# A nanobody against phosphoribosylglycinamide formyltransferase

The target is bacterial phosphoribosylglycinamide formyltransferase: MVSGTGSNLRALLEAHDDPAYGARVVGVVSDRPGIRALEIAREAGIPTAVVALRDFEDRAAWDRATAEAVGVFAPDLVVLAGFMKLFGPDFLARWGGRIVNTHPALLPSFPGAHGVRDALAYGVKVSGCTVIVVDEGVDSGPIVAQVAVPVEADDDEESLHERIKLVERALLVDVVGRIAREGMTVDGRQVRLG

The starting nanobody, numbered sequentially along its chain: QVQLVESGGGLVQAGGSLRLSCAASGSTFGIKTMGWYRQAPGKQRDFLAVINSELRAIYADSVKGRFTISRDNAKNTAYLQMNSLKVEDTAVYYCAARVGRLGGPDYWGQGTQVTVSS

This is the structural model for those sequences.
Amino acid sequence: MVSGTGSNLRALLEAHDDPAYGARVVGVVSDRPGIRALEIAREAGIPTAVVALRDFEDRAAWDRATAEAVGVFAPDLVVLAGFMKLFGPDFLARWGGRIVNTHPALLPSFPGAHGVRDALAYGVKVSGCTVIVVDEGVDSGPIVAQVAVPVEADDDEESLHERIKLVERALLVDVVGRIAREGMTVDGRQVRLG
Amino acid sequence: QVQLVESGGGLVQAGGSLRLSCAASGSTFGIKTMGWYRQAPGKQRDFLAVINSELRAIYADSVKGRFTISRDNAKNTAYLQMNSLKVEDTAVYYCAARVGRLGGPDYWGQGTQVTVSS
Repeated sequence: MVSGTGSNLRALLEAHDDPAYGARVVGVVSDRPGIRALEIAREAGIPTAVVALRDFEDRAAWDRATAEAVGVFAPDLVVLAGFMKLFGPDFLARWGGRIVNTHPALLPSFPGAHGVRDALAYGVKVSGCTVIVVDEGVDSGPIVAQVAVPVEADDDEESLHERIKLVERALLVDVVGRIAREGMTVDGRQVRLG
Repeated sequence: QVQLVESGGGLVQAGGSLRLSCAASGSTFGIKTMGWYRQAPGKQRDFLAVINSELRAIYADSVKGRFTISRDNAKNTAYLQMNSLKVEDTAVYYCAARVGRLGGPDYWGQGTQVTVSS
């Protein structure tokens, strides 16, 4: 699922061309029309759907329609690749436990929309990227994987975020491939790959 | 293990209609989705429509309102009704089916030519 430039989607598409990777992108769902990620999907021959919030009477109707649109592709795993909206109860009832996302901080620290800015403001010397299984909360789901990223003395929000994005793409590709080949088990807060 | 055979292609005048069929045979029990794609000479293959076993469908923007995908689960057959055809719709039309889990191959038909004349 995508909301923007599609750098994570591109990384997944590059990986899925190798049969040994174990996963394949079967569909791309966007909450916005006319984004670069949709162009990337089309260029790769991947089916797409747009489920824009403004086309629905309320958020509950959007949430149901989004869950249904994902269902058309019959996926085994839902990957949030720069997707920016929170899911409601209908989407989570359908896809809960099978949704993974990345966050540009070392969770549980600095959840929410400003994880990079908040880490810098706090003065941490090590930040990173976290992959989670999505639940009802904001960045509160059980952790699948983490990678540390050093904070440099002259970092600003942009420079730190770009360093994190490099690691984020690699981590997401690795986690998705491992889930596909080895499976994933979630027991409370504990996640095992394999 | 799944074979897909397209039929119903041909020559049609602009503004006309065609109905394509895709019959699946072999081990068809596990077919999750069936879809239609097309490829014009010198172009990449374009997604057109996909339908799941619950008969829910998604369309590419370029064909919404003109094309309709349907599926007969009892016959393991997908259809593409193409209305208001344009010269730009001229291409080889391919059927695809997804059977496997993550990392499984799609099965593809041989393709059927559709030519729209002005």

All structures and binding outcomes here are computed predictions, not laboratory measurements.

## Around target Phe73 and Asp76

Problem: Would lysine in place of the binder's Thr33, leucine in place of Ile58 and lysine in place of Arg98 strengthen its grip?

Solution: No, the predicted grip is far weaker than that of the parent, the best design so far. In the parent, Thr33 (CDR1) touches target Phe73, Ile58 (CDR2) nestles against target Ala49, Ala69, Val72 and Phe73, and Arg98 (CDR3) hydrogen-bonds to the backbone of target Phe73 and Ala74. Disturbing all three leaves no reliable binding pose.

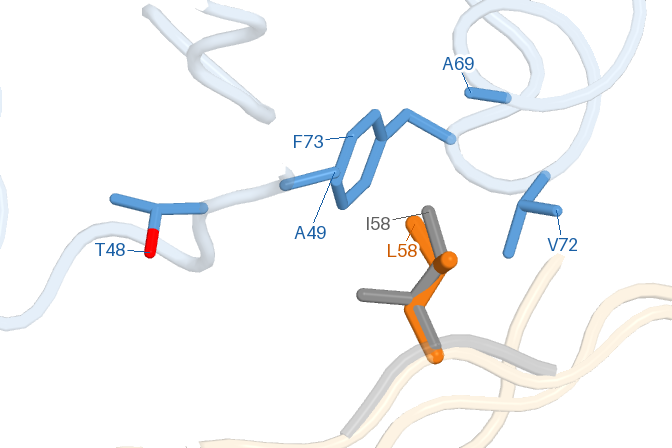
Leucine in place of Ile58, overlaid on the parent's pose near target Ala49, Val72 and Phe73, with the old side chain gray, the new orange and the target blue. Throughout, dashed lines are the polar contacts of just the one model drawn; the discussion ignores those that don't recur across predictions.

Problem: Is there any benefit from glycine in place of Leu55, serine in place of Arg56 and methionine in place of Asp106?

Solution: None; the set is a predicted liability. Position 55 makes no lasting contact either way, but two salt bridges disappear: Arg56 to target Glu68, and Asp106 to target Arg24. Their replacements only graze the target, which may explain the decline.

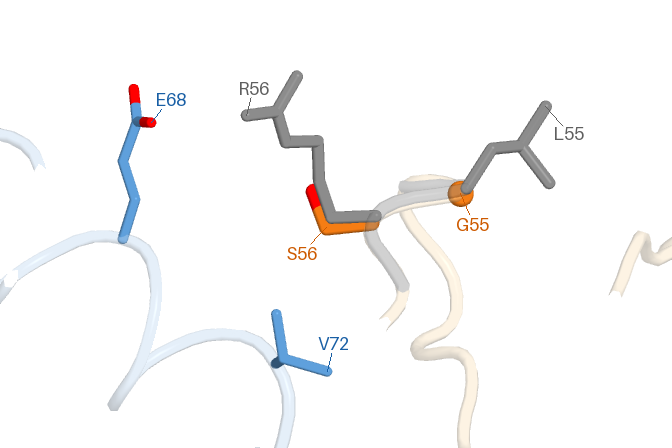
Serine and glycine in place of Arg56 and Leu55, with target Glu68 and Val72.

Problem: Is binding diminished with arginine in place of Lys32 and phenylalanine in place of Leu102?

Solution: Yes, predicted binding is greatly diminished. The parent's Lys32 forms a salt bridge with target Asp76, while Leu102 rests on target Asp76 and Ala180. Both mutations preserve chemical character, yet the design cannot be placed dependably, and the contacts do not say why.

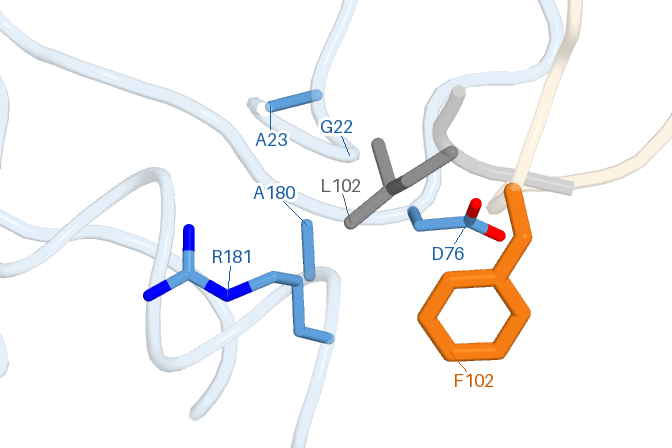
Phenylalanine in place of Leu102, near target Ala23, Asp76 and Ala180.

Problem: Should tryptophan in place of Ile58 with isoleucine in place of Arg98 count as a gain of binding?

Solution: No, the predicted loss is large, with no trustworthy pose. Tryptophan may be too bulky for Ile58's hydrophobic niche, and an isoleucine side chain cannot supply Arg98's hydrogen bonds. Either could be responsible.

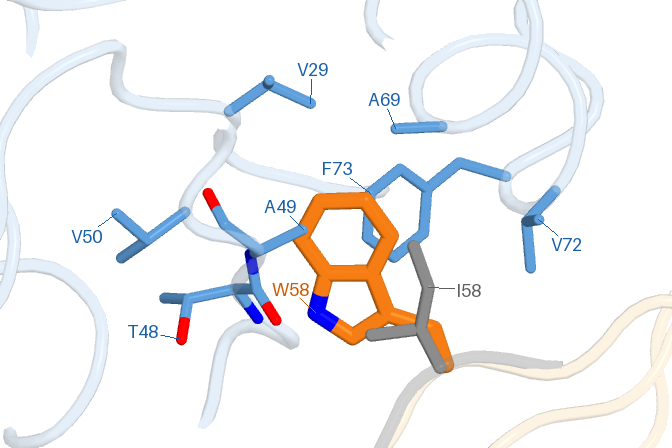
Tryptophan in place of Ile58, overlaid on the parent's pose near target Ala49, Ala69 and Phe73.

## CDR3 and the neighbouring loops

Problem: Suppose we put asparagine in place of both Arg98 and Gly103. What happens to binding?

Solution: Predicted binding decreases. Asn98 only brushes target Val26 and loses arginine's hydrogen bonds, probably for lack of reach. Two backbone hydrogen bonds also go, from position 103 to target Gly22 and from Leu102 to target Asp76.

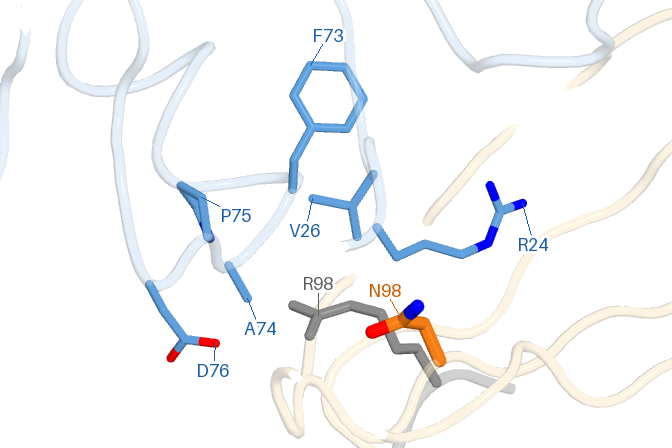
Asparagine in place of Arg98, near target Val26, Phe73 and Ala74.

Problem: Would serine in place of Arg56 and phenylalanine in place of Leu102 strengthen the grip?

Solution: Yes, the predicted grip is far stronger, and this design becomes the parent. Phe102 keeps leucine's contacts, extends to target Ala23 and Ile179, and adds a backbone hydrogen bond to target Arg24. That broader fit plausibly outweighs losing Arg56's salt bridge and Gly103's bond to target Gly22. Each mutation has already appeared in a weaker design, so its companions matter.

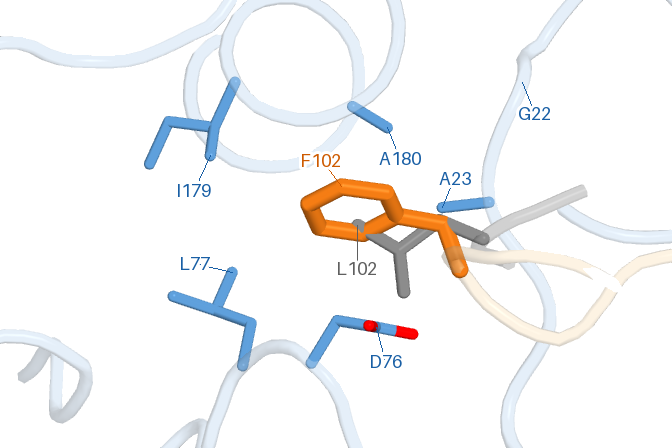
Phenylalanine in place of Leu102, near target Ala23, Ile179 and Ala180.

Problem: Is there any benefit from serine in place of Phe29, arginine in place of Lys32 and methionine in place of Phe102?

Solution: Neither benefit nor harm is predicted, so the parent stays. Met102 keeps both backbone bonds but trades target Ala23 and Ile179 for Leu77. Arg32 forms a salt bridge with target Asp76, which this parent's lysine only skims, and Gly103 regains its bond. Position 29 stays uninvolved. Gains and losses may cancel.

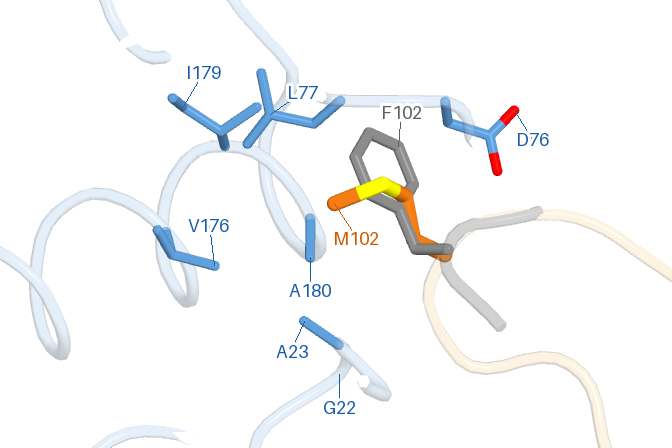
Methionine in place of Phe102, near target Leu77, Ile179 and Ala180.

Problem: Is binding diminished with glycine in place of Ala57, aspartate in place of Gly103 and serine in place of Asp106?

Solution: Yes, it is predicted to be diminished. Position 57 still just grazes target Val72, and Asp103 settles against target Gly22. Ser106 gives up the salt bridge to target Arg24 with nothing in exchange, a plausible cost.

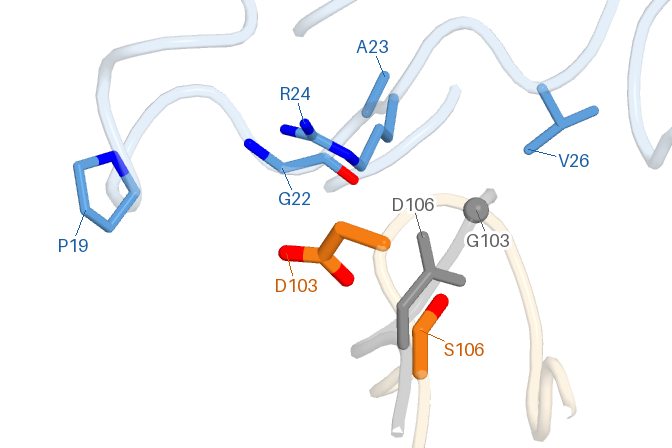
Aspartate and serine in place of Gly103 and Asp106, near target Gly22 and Arg24.

## The hydrophobic patches and their charged borders

Problem: Should serine in place of Thr33, leucine in place of Ile58 and threonine in place of Asp106 count as a gain of binding?

Solution: No, they bring a large predicted loss. Ser33, a methyl group smaller, leaves target Phe73. Leu58, branched differently from isoleucine, misses target Ala69, and Thr106 lets go of target Arg24. Conservative mutations can still cost contacts.

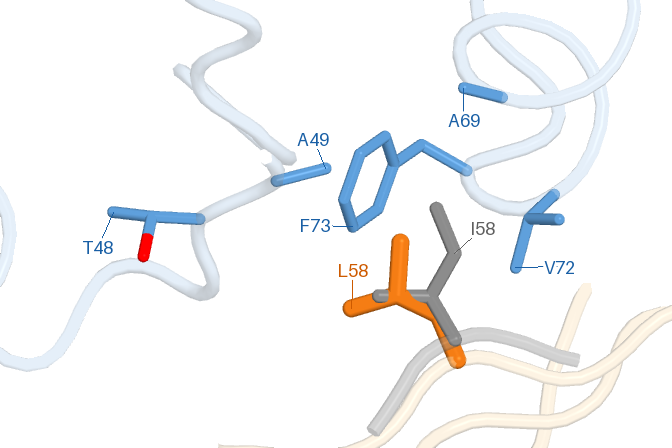
Leucine in place of Ile58, near target Ala69, Val72 and Phe73.

Problem: What happens with threonine in place of Ser53, arginine in place of Ser56 and leucine in place of Phe102?

Solution: Predicted binding falls sharply. This is the starting design again, apart from Thr53, which makes no lasting contact. Arg56 recovers its bridge to target Glu68, but Leu102 loses target Ala23, Ile179 and both backbone bonds, and Arg101 loses its bridge to target Asp76. The fit of CDR3 seems worth more than the recovered charge pair.

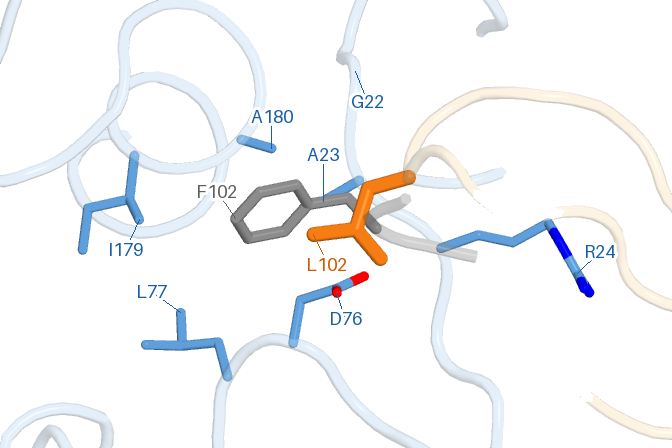
Leucine in place of Phe102, near target Ala23, Arg24 and Ile179.

Problem: Would lysine in place of Asn52, tyrosine in place of Phe102 and arginine in place of Gly104 strengthen the grip?

Solution: No, the predicted grip weakens greatly, and no convincing pose emerges. Asn52's hydrogen bond to the backbone of target Gly71 is at risk, tyrosine brings a hydroxyl to a largely hydrophobic patch, and Arg104 may repel target Arg24. These possibilities cannot be separated.

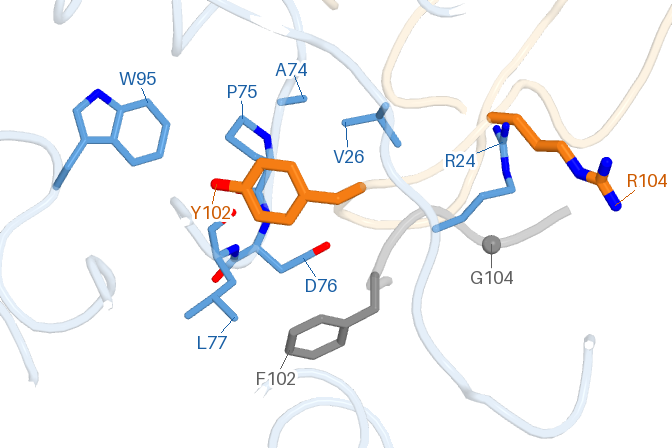
Tyrosine and arginine in place of Phe102 and Gly104, overlaid on the parent's pose near target Arg24, Asp76 and Leu77.

Problem: Is there any benefit from arginine in place of Lys32, serine in place of Ala57 and isoleucine in place of Asp106?

Solution: Yes, a predicted benefit, and this design becomes the parent. Arg32 turns a glancing contact into a salt bridge with target Asp76, while Ser57 still only brushes target Val72. Ile106 exchanges a salt bridge for packing against target Arg24, which methionine, serine and threonine did not achieve. The credit cannot be assigned to one mutation.

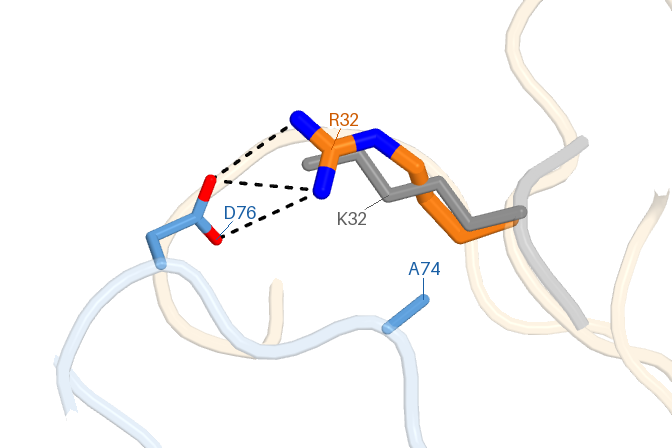
Arginine in place of Lys32, with target Ala74 and Asp76.

## CDR2 and the tip of CDR3

Problem: Is binding diminished with arginine in place of Glu54, leucine in place of Ser56 and lysine in place of Gly103?

Solution: Yes, severely, in the prediction. Glu54's salt bridge with target Arg94 becomes a meeting of like charges. Leu56 reaches target Glu68 and Lys103 engages target Gly22, but Phe102 loses target Ala23, Ile179 and its bond to Arg24. Repulsion and poorer packing may both contribute.

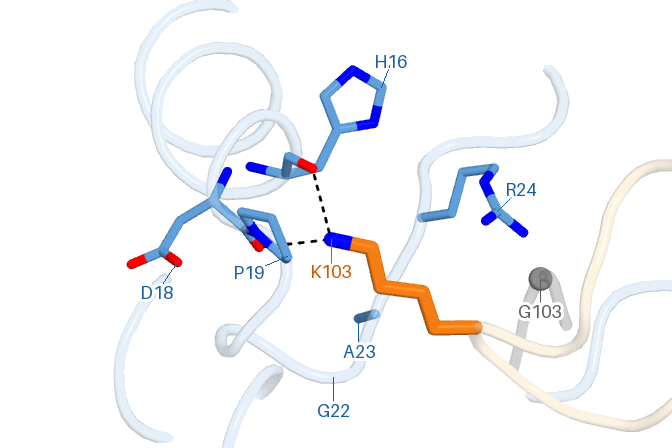
Lysine in place of Gly103, with the parent overlaid on the new pose near target Pro19, Gly22 and Ala23.

Problem: Should leucine in place of Val50 with aspartate in place of Asn52 count as a gain of binding?

Solution: No, a large loss is predicted. Leu50 adds target Val72 to its contact with Phe73, but Asp52 loses the bond to target Gly71. Aspartate lacks asparagine's side-chain hydrogen-bond donor, a likely handicap.

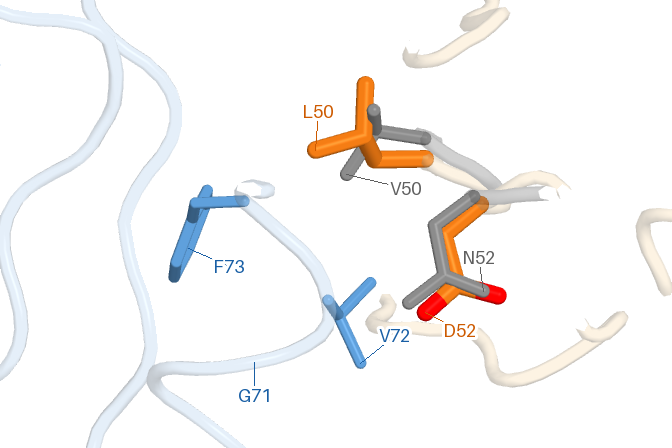
Leucine and aspartate in place of Val50 and Asn52, with target Gly71, Val72 and Phe73.

Problem: Suppose we put methionine in place of Ile58 and tyrosine in place of Gly103. What happens?

Solution: Predicted binding drops steeply. Met58 loses target Phe73. Tyr103 gains target Pro19 and Gly22, but Phe102 again parts from target Ala23 and Ile179, suggesting that bulk at 103 unsettles its neighbour.

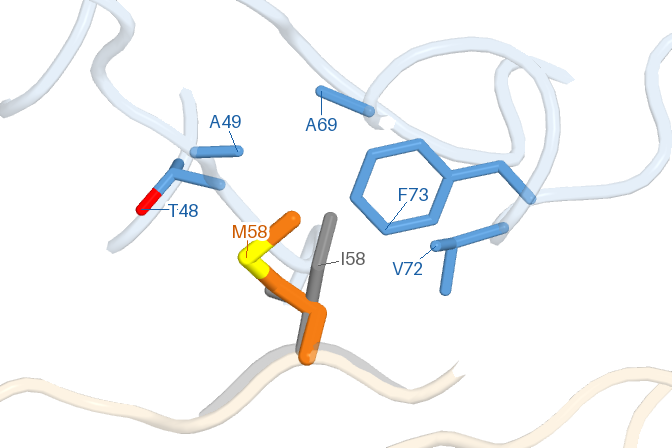
Methionine in place of Ile58, near target Ala49, Val72 and Phe73.

Problem: Would threonine in place of Asn52, arginine in place of Gly103 and valine in place of Ile106 strengthen the grip?

Solution: No, the predicted grip is far weaker, and the pose is uncertain. Threonine may not reach target Gly71, arginine may crowd CDR3, and valine offers target Arg24 less surface.

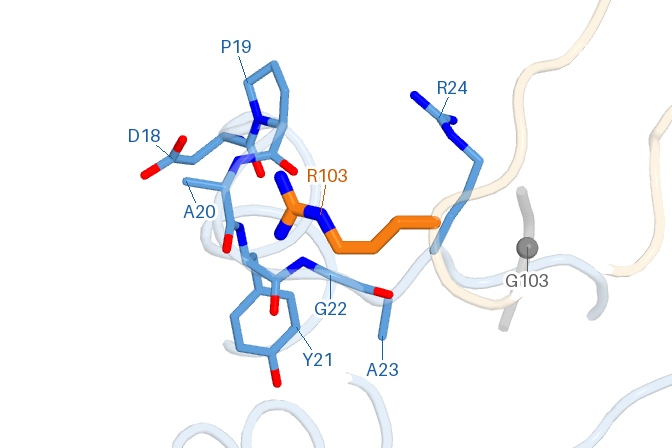
Arginine in place of Gly103, overlaid on the parent's pose near target Pro19, Gly22 and Arg24.

Problem: Is there any benefit from tyrosine in place of Arg101 and alanine in place of Gly104?

Solution: None; they are a serious predicted liability. Tyr101 still touches target Asp76 but cannot form a salt bridge. Ala104 only skims target Arg24, as glycine does. The binder shifts, and Phe102 loses target Ala23 and its bond to Arg24, so the missing charge may have helped position the loop.

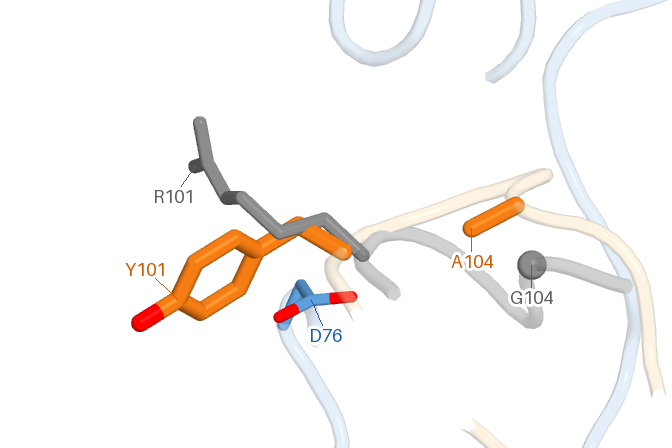
Tyrosine and alanine in place of Arg101 and Gly104, with target Asp76.

Problem: Is binding diminished with arginine in place of Asn52, threonine in place of Ser56 and asparagine in place of Gly104?

Solution: Yes, predicted binding is much diminished, with no dependable pose. Positions 56 and 104 make only faint contacts in the parent, so suspicion falls on losing Asn52's hydrogen bond, though the mutation is not tested alone.

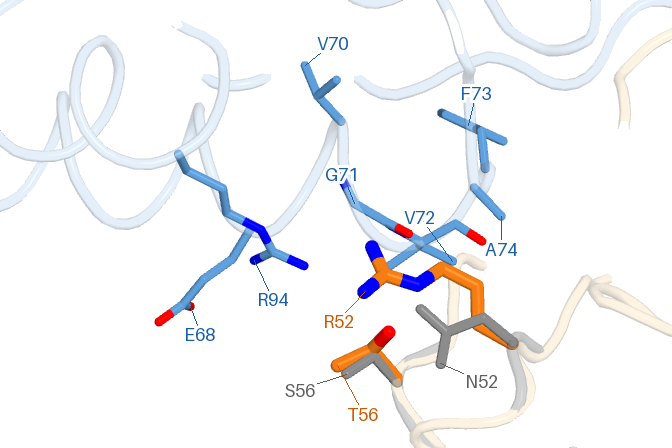
Arginine and threonine in place of Asn52 and Ser56, overlaid on the parent's pose near target Glu68, Gly71 and Val72.

## What the target wants

The best design carries Arg32, Ser56, Ser57, Phe102 and Ile106. It has a confidently modelled interface and far better predicted binding than the start.

Its sequence: QVQLVESGGGLVQAGGSLRLSCAASGSTFGIRTMGWYRQAPGKQRDFLAVINSELSSIYADSVKGRFTISRDNAKNTAYLQMNSLKVEDTAVYYCAARVGRFGGPIYWGQGTQVTVSS

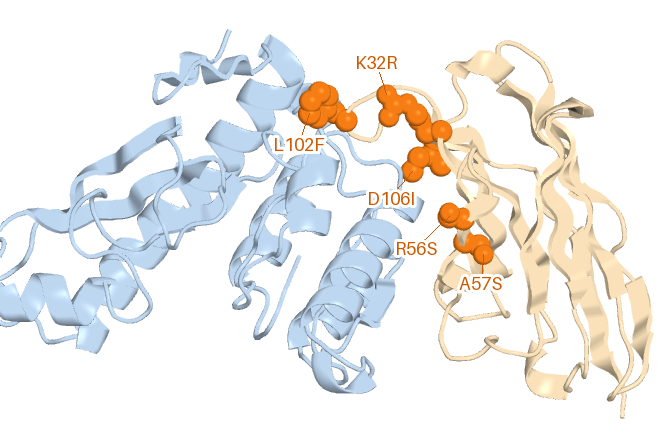
The final complex, with the target pale blue, the binder pale orange and side chains that differ from the start as orange spheres.

The predictions favor covering two hydrophobic patches. Around target Phe73, they favor Thr33, Val50 and Ile58, with the hydrogen-bond donors Asn52 and Arg98 securing the target's backbone. At target Ala23, Ile179 and Ala180, they favor a large nonpolar residue at 102, phenylalanine or possibly methionine. At the borders, Arg32 and Arg101 pair with target Asp76, Glu54 pairs with target Arg94, and Ile106 lies against target Arg24. The bridge to target Glu68 appears dispensable.

The predictions argue against reversing the charge at 54, removing it at 101, replacing Asn52, Ile58 or Arg98, and adding side chains at Gly103 or Gly104. Every design doing so fares worse, though always with other mutations present.